Client: This site on a tetratricopeptide repeat protein from Methanothrix sets aromatic and methionine side chains among acidic ones. How does a binder cover the greasy patch while accommodating the charges around it?

The target sequence: MMPRPGGERALAYSGLKDHDEALKASDKAVEIDPGYGQAWLDRGILLQEMGRAEEALFALDRALSIQPDNLDALSTKAEALTVLGRYQEAEAAFYQAMDMDSERYETGDSEVDWLL

The starting minibinder, 94 residues long: PSENMTPEEKKEAIKRLEKLAERAMKMLHKRLQKAREKGKEAGDPSYEIAEKLLDELEDIKDEFMDLKAAGEDQDIAELYEILAELWRVRRKIN

The two are predicted to dock like this:
């Protein structure tokens, strides 16, 4: 296998390109179907990983408007709010996530199934 | 003005956040122990993931206890960060 030209720079471009390409795909997904909650969740998680907490929050709110019981969206929203220093809103999101998670556990959902 | 707190509001928020963190830690600890036991019983290597998460949870508990010991000097932002860490552990269960 031939080494890639500019291997050190190719690695740097590949990392940045992966984030940029994921964001472009996310842009298209939410544009094509704004009612697709999973696309908004994936977008919110991506933006949070990129350190863009305000934009993440917008996407996560859209995901929650479509599926209010999305634990991943709610917990990621609480993280974004914490980063933004919006602590009262973060607290509310943490309480909501706790109540929702407790309700799912009481209905017999298996924690082992969630682990894997 | 929306996120500024009076000293009294801050004290009450700290109490609520400490209680919420204790609830989350207790819930995660219980669920992770159950997942570990079920994994061992079934011969499923997933119990090792539960053990790893239990170790993470213990580190968070130690950090939380240090914050509680600080009392009035406690930085409320660090309590919010504890909650975020706990929910990241929760998300790894999924």
């Amino acid at each position: 296998m031939m080494p890639r030209p500019g291997g050190e720079r190719a690695l740097a471009y590949s990392g940045l390109k992966d984030h940029d390409e994921a964001l472009k795909a996310s842009d298209k997904a939410v544009e094509i179907d704004p009612g697709y909650g999973q696309a908004w969740l994936d977008r919110g998680i991506l933006l949070q990983e990129m350190g863009r907490a305000e934009e993440a929050l917008f996407a996560l709110d859209r995901a929650l408007s479509i599926q209010p019981d999305n634990l991943d969206a709610l917990s990621t929203k609480a993280e974004a709010l914490t980063v933004l220093g919006r602590y009262q809103e973060a607290e509310a999101a943490f309480y909501q996530a706790m109540d929702m998670d407790s309700e799912r556990y009481e209905t017999g959902d298996s924690e082992v199934d969630w682990l894997l | 003005p929306s996120e500024n707190m009076t000293p009294e509001e801050k004290k009450e928020a700290i109490k609520r956040l400490e209680k919420l963190a204790e609830r989350a830690m207790k819930m995660l600890h219980k669920r992770l122990q159950k997942a570990r036991e079920k994994g061992k019983e079934a011969g499923d290597p997933s119990y090792e993931i539960a053990e790893k998460l239990l170790d993470e949870l213990e580190d968070i508990k130690d950090e939380f206890m240090d914050l509680k010991a600080a009392g009035e000097d406690q930085d409320i932002a660090e309590l919010y960060e504890i909650l975020a860490e706990l929910w990241r552990v929760r998300r790894k269960i999924n």

Consultant: It starts with helices 1 and 3. Binder Leu20, Met27, Leu83 and Trp87 cover the area around target Phe94 and Met98, binder Tyr80 lies against target Tyr87, and arginines meet the surrounding carboxylates. All structures and binding changes here are computed predictions, not measurements. Each step is compared with the working design, the best so far.

Client: What does p.Met27Leu do in helix 1?

Consultant: Predicted binding is reduced. Methionine rests on target Met98, whereas leucine meets target Trp114 as the binder moves, and binder Arg23 loses its salt bridge to target Asp99. The flexible, unbranched chain may fit better.

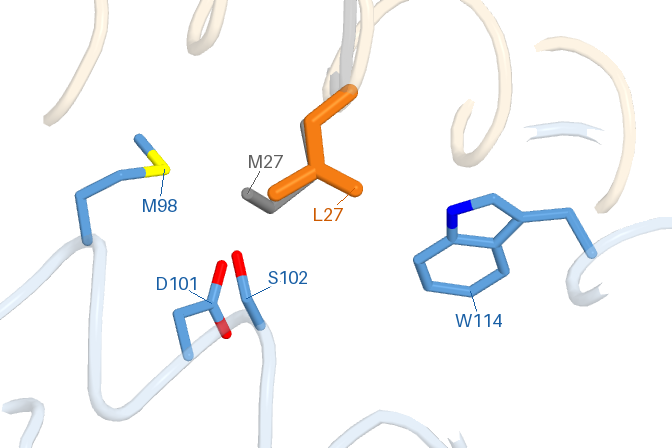
p.Met27Leu with the old binder overlaid on the new pose: old side chain gray, new orange, and target Met98, Asp101, Ser102 and Trp114 blue. The close-ups each come from a single predicted structure, whose polar contacts are dashed; the text goes by what most predictions agree on, which may be fewer bonds.

Client: And p.Arg23Ile/p.Leu83Tyr, across helices 1 and 3?

Consultant: Predicted binding is far weaker. Binder Arg23 normally meets target Met98 and Asp99, and binder Leu83 meets target Phe94. The variant cannot be placed reliably, and neither substitution can be blamed alone.

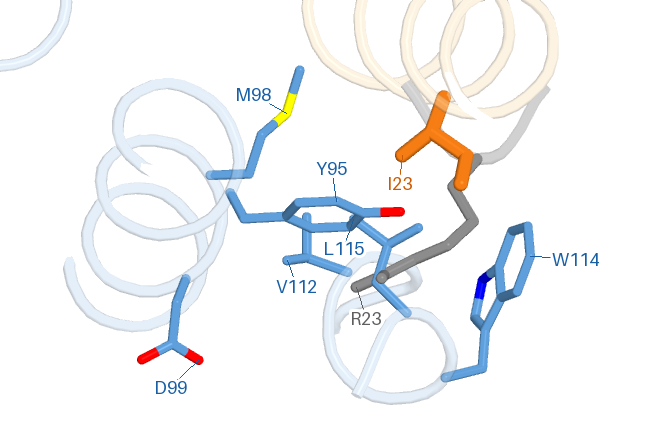
p.Arg23Ile with target Tyr95, Met98, Asp99 and Trp114.

Client: What about p.Ala77Gly in helix 3?

Consultant: Predicted binding is essentially unchanged, so alanine stays. Its methyl rests against target Tyr87, while glycine only grazes that ring and target Thr82 in a shifted arrangement. The methyl seems to contribute little.

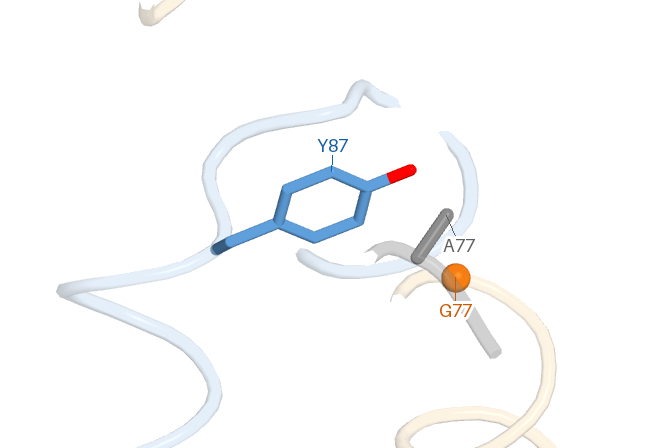
p.Ala77Gly beside target Tyr87.

Client: How does p.Arg31His fare in helix 1?

Consultant: It underperforms in silico. Arginine forms salt bridges with target Asp101 and Glu111; histidine merely brushes target Tyr105, and the binder repositions. Being shorter and mostly neutral, histidine probably serves this acidic edge poorly.

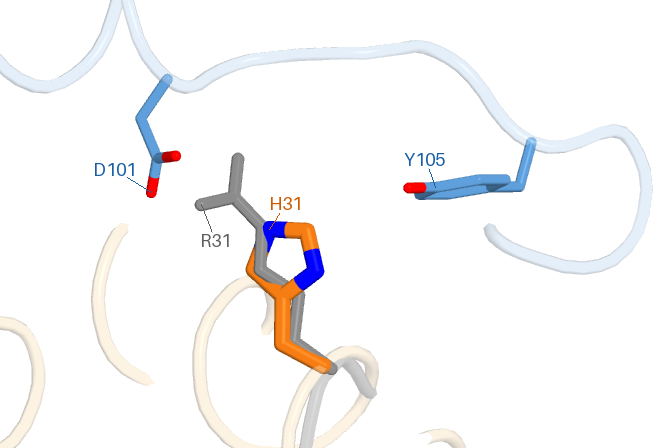
p.Arg31His with target Asp101 and Tyr105, the old binder overlaid on the new pose.

Client: And p.Arg16His, earlier in that helix?

Consultant: This is expected to be a weaker binder. Arginine pairs with target Glu91, and its backbone hydrogen-bonds to target Tyr95. Histidine keeps only faint contact with them, and binder Arg91 also loses its polar links to target Thr76 and Glu79. Reach and charge again seem useful.

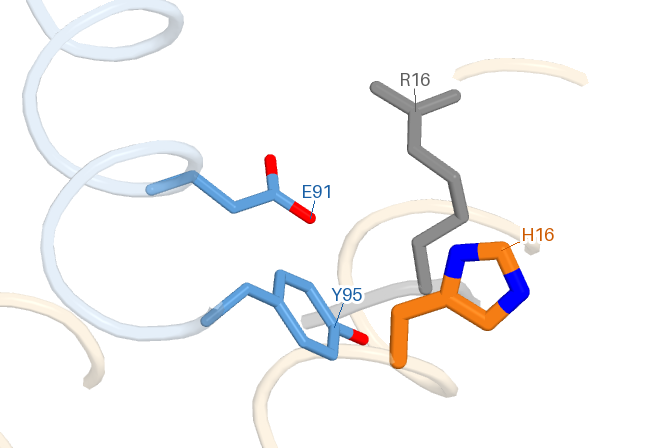
p.Arg16His with target Glu91 and Tyr95.

Client: What follows from p.Trp87Phe in helix 3?

Consultant: Predicted binding is improved, and this becomes the working design. The smaller ring keeps target Ser75, Phe94, Ala97 and Met98 but releases Leu71 and Asp101. The binder resettles, its Arg90 reaching target Leu71 and forming a salt bridge with target Asp72. Phenylalanine may cover the hydrophobic patch while leaving that arginine room.

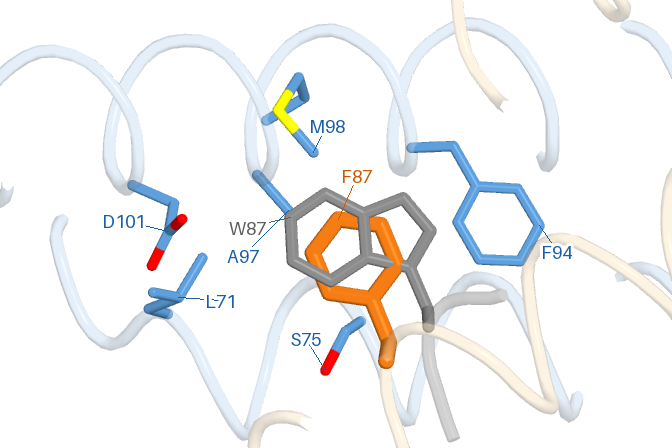
p.Trp87Phe among target Leu71, Ser75, Phe94, Ala97, Met98 and Asp101.

Client: What about p.Leu20Val/p.Met27Ile in helix 1?

Consultant: The pair is predicted to weaken binding greatly. Binder Leu20 normally touches target Phe94, Tyr95 and Met98, and binder Met27 also touches Met98. No dependable arrangement emerges for the variant. Beta-branched residues may suit this helix and its packing poorly, but their effects cannot be separated.

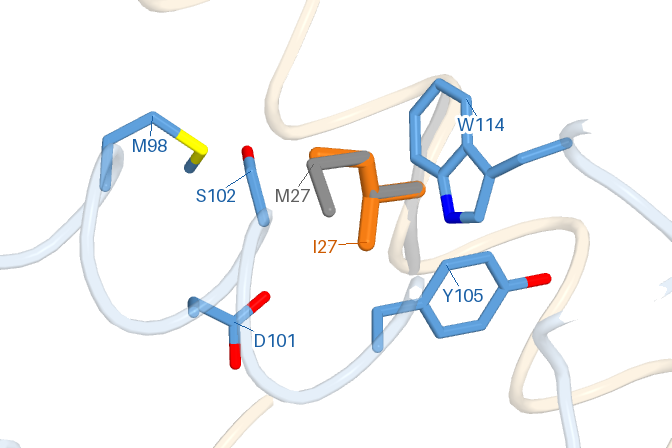
p.Met27Ile overlaid on the earlier design's pose, with target Met98, Asp101, Ser102, Tyr105 and Trp114.

Client: And p.Ala24Val/p.Tyr80Leu, in helices 1 and 3?

Consultant: Predicted binding is much stronger, and both enter the working design. Binder position 24 only skims target Met98 either way. Binder Leu80 keeps tyrosine's contacts with target Thr82, Tyr87, Ala90 and Phe94, giving up Glu91 and a hydrogen bond to the Tyr87 backbone. Leucine may fit this largely nonpolar spot better, though this step alone cannot assign credit.

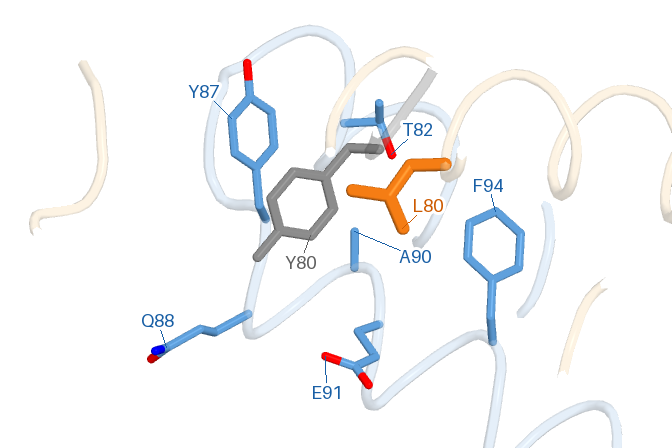
p.Tyr80Leu among target Thr82, Tyr87, Ala90, Glu91 and Phe94.

Client: How does p.Leu83Phe do in helix 3?

Consultant: It underperforms badly in silico. Either side chain meets target Phe94, but binder Leu20 now loses that ring, and binder Arg16 loses its backbone hydrogen bond to target Tyr95. The extra bulk plausibly disturbs helix 1's seating.

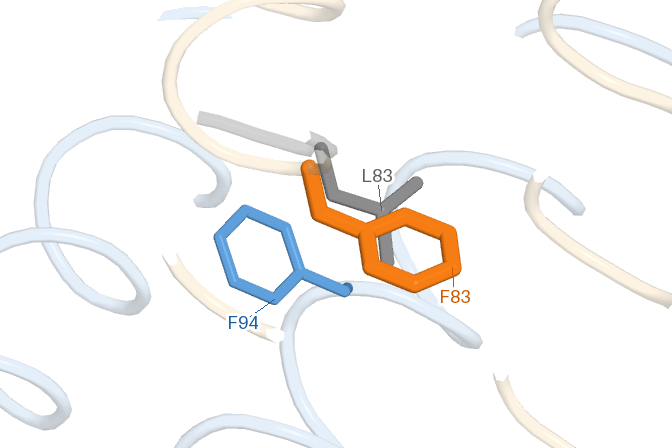
p.Leu83Phe beside target Phe94.

Client: What of p.Glu3Tyr in the opening loop?

Consultant: Predicted binding stays about level, and glutamate remains. Its hydrogen bonds to the backbone of target Tyr87 and Gln88 disappear, and tyrosine finds no lasting partner, so those bonds appear dispensable.

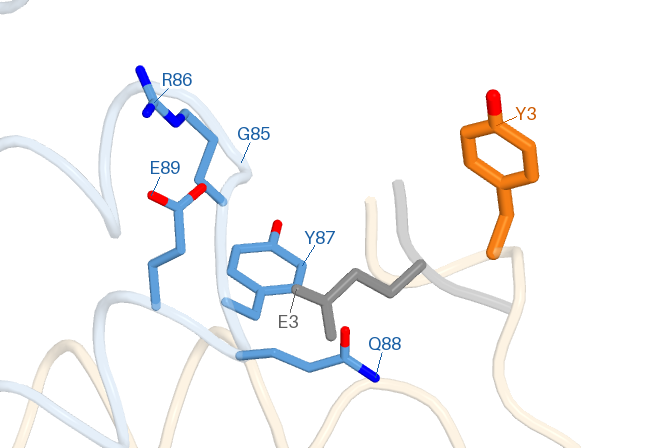
p.Glu3Tyr with target Gly85, Arg86, Tyr87, Gln88 and Glu89.

Client: What does p.Ala77Gly do in this working design?

Consultant: Again, predicted binding is about the same. Alanine's contact with target Tyr87 gives way to a light brush with target Thr82 and Tyr87. Alanine is retained.

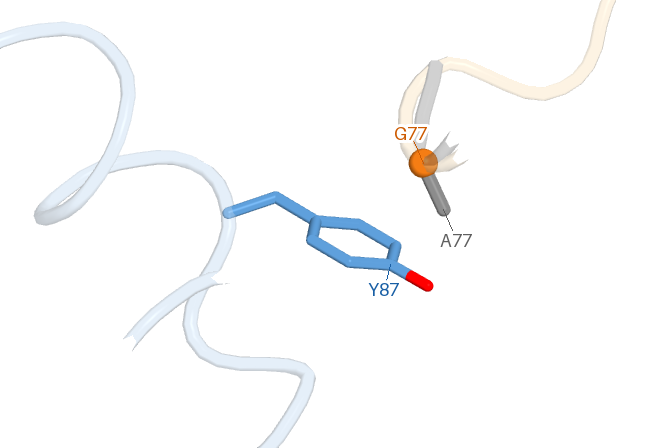
p.Ala77Gly with target Tyr87, the old binder overlaid on the new pose.

Client: And the charge reversal p.Arg23Glu?

Consultant: Predicted binding is effectively unchanged, so arginine stays. The salt bridge to target Asp99 goes, and contact with target Met98 fades. Binder Met25 and Lys26 gain contact with target Leu115, which might compensate, or the bridge may simply matter little.

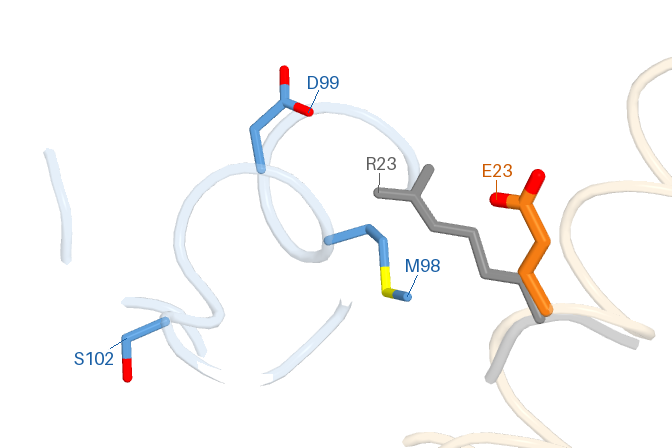
p.Arg23Glu with target Met98, Asp99 and Ser102.

Client: What happens with p.Leu80Tyr?

Consultant: Predicted binding is sharply reduced. Tyrosine hydrogen-bonds to target Glu91 and the Tyr87 backbone, but lacks leucine's contacts with target Ala90 and Phe94, and binder Ile76 leaves target Tyr87. Because binder Val24 remains, this step isolates leucine's value: nonpolar fit apparently outweighs the added hydrogen bonds.

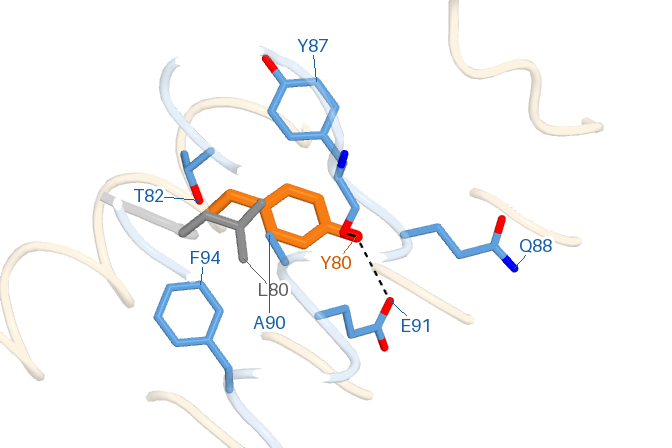
p.Leu80Tyr among target Thr82, Tyr87, Ala90, Glu91 and Phe94.

Client: How about p.Ala84Arg in helix 3?

Consultant: This is expected to be a much weaker binder. Alanine sits against target Glu79, and arginine adds a salt bridge there, but the binder moves and its Arg91 loses target Ile45. The contacts don't fully explain the loss; a small residue may let the helix sit closer.

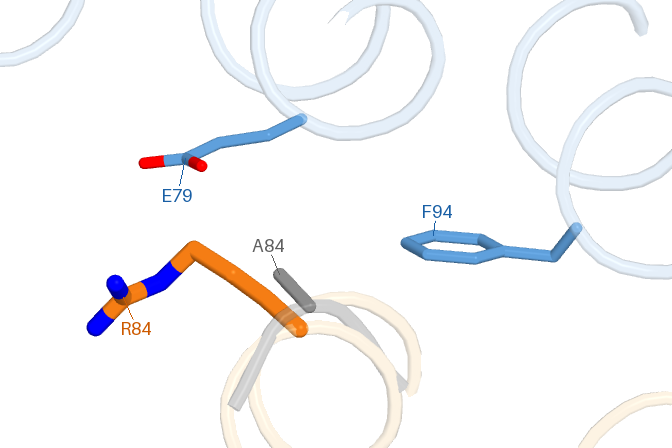
p.Ala84Arg with target Glu79 and Phe94.

Client: And p.Arg23Glu/p.Ser46Asn, in helices 1 and 2?

Consultant: The pair roughly matches the working design in silico and is not kept. Binder position 46 stays off the target either way. Binder Glu23 again forfeits the bridge to target Asp99, now without gains elsewhere, suggesting that the bridge is optional.

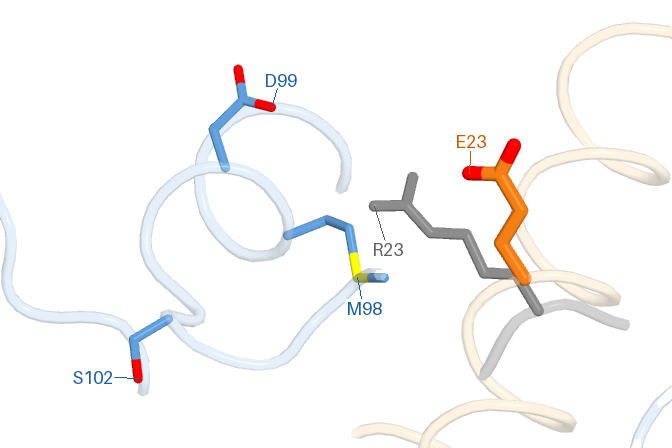
p.Arg23Glu alongside target Met98, Asp99 and Ser102.

Client: What does p.Lys30Tyr do in helix 1?

Consultant: Predicted binding hardly moves, so lysine stays. It has no regular partner, whereas tyrosine lies against target Thr107 and Glu111, and binder His29 gains a hydrogen bond to that glutamate. These peripheral contacts seem to add little.

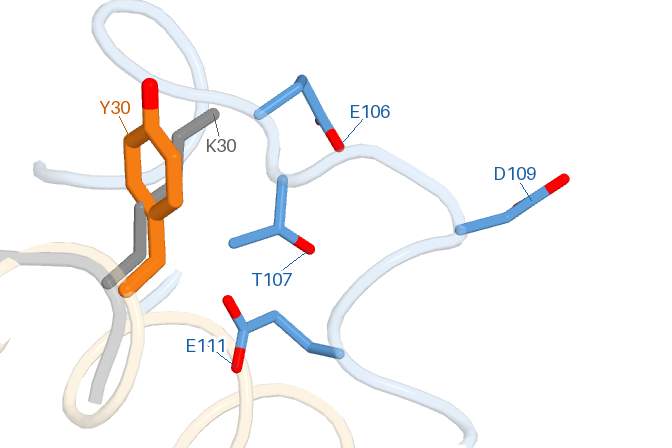
p.Lys30Tyr with target Glu106, Thr107, Asp109 and Glu111.

Client: What about p.Ser2Glu/p.Ser46Asn, in the opening loop and helix 2?

Consultant: Predicted binding is much the same, and neither is adopted. Binder Ser2 only grazes target Gly85, while glutamate hydrogen-bonds to the backbone of target Tyr87 and Gln88. Binder position 46 remains uninvolved. Competition from water may limit what such loop bonds offer.

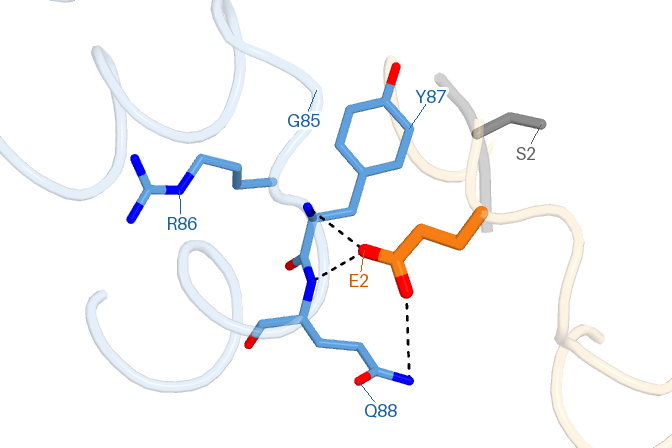
p.Ser2Glu with target Gly85, Arg86, Tyr87 and Gln88.

Client: And p.Lys26Phe in helix 1?

Consultant: Predicted binding is practically unchanged, and lysine is retained. Unlike lysine, the ring settles against target Glu111, while binder His29 and Arg31 gain polar links to target Trp114 and Glu103, respectively. An aromatic ring probably gains little from an acidic neighbour.

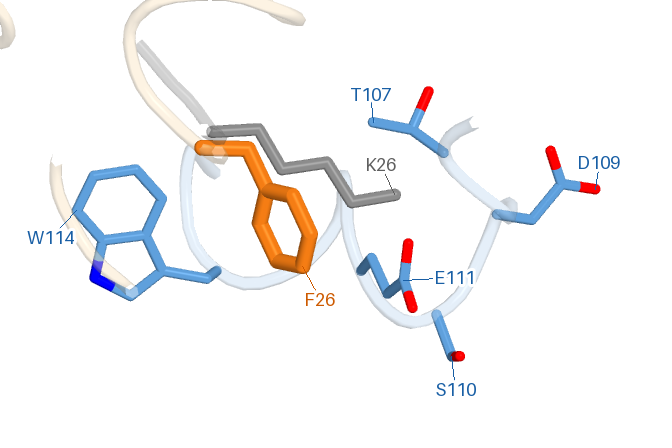
p.Lys26Phe with target Thr107, Asp109, Ser110, Glu111 and Trp114.

Client: Which design comes out best overall?

Consultant: The one carrying p.Ala24Val/p.Tyr80Leu/p.Trp87Phe. It far outperforms the start in silico, with a confidently predicted interface.

Its sequence: PSENMTPEEKKEAIKRLEKLAERVMKMLHKRLQKAREKGKEAGDPSYEIAEKLLDELEDIKDEFMDLKAAGEDQDIAELLEILAELFRVRRKIN

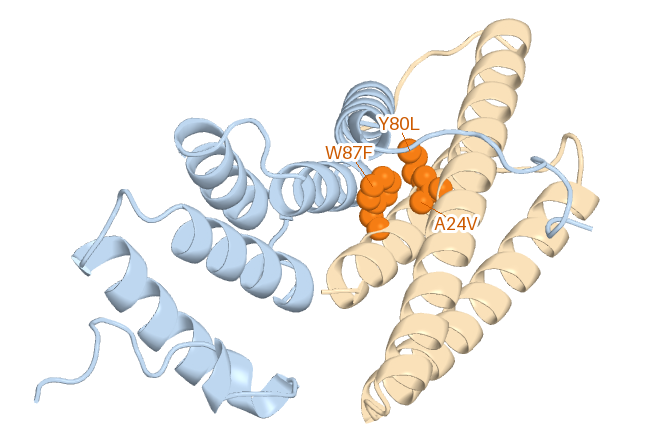
The final complex, with the target pale blue, the binder pale orange and side chains that differ from the start as orange spheres.

Client: So what does this target want from a binder?

Consultant: The predictions favor closely fitted nonpolar side chains around target Phe94 and Met98: on the binder, leucine at 80 and 83, phenylalanine at 87 and methionine at 27. Binder Leu20 belongs to that core and Val24 borders it, though neither is changed alone. Around the core, they favor binder arginines at 16 and 31, facing target Glu91 and Asp101. Binder Arg88 and Arg90 also pair with acids, but their importance is untested.

They disfavor larger residues at binder positions 80, 83 and 87, arginine in place of Ala84, leucine at 27, histidine at 16 or 31, and beta-branching at 20 and 27 together. Extra peripheral contacts bring no clear predicted gain, and a new hydrogen bond or salt bridge appears to be a poor trade for a well-seated hydrophobic core.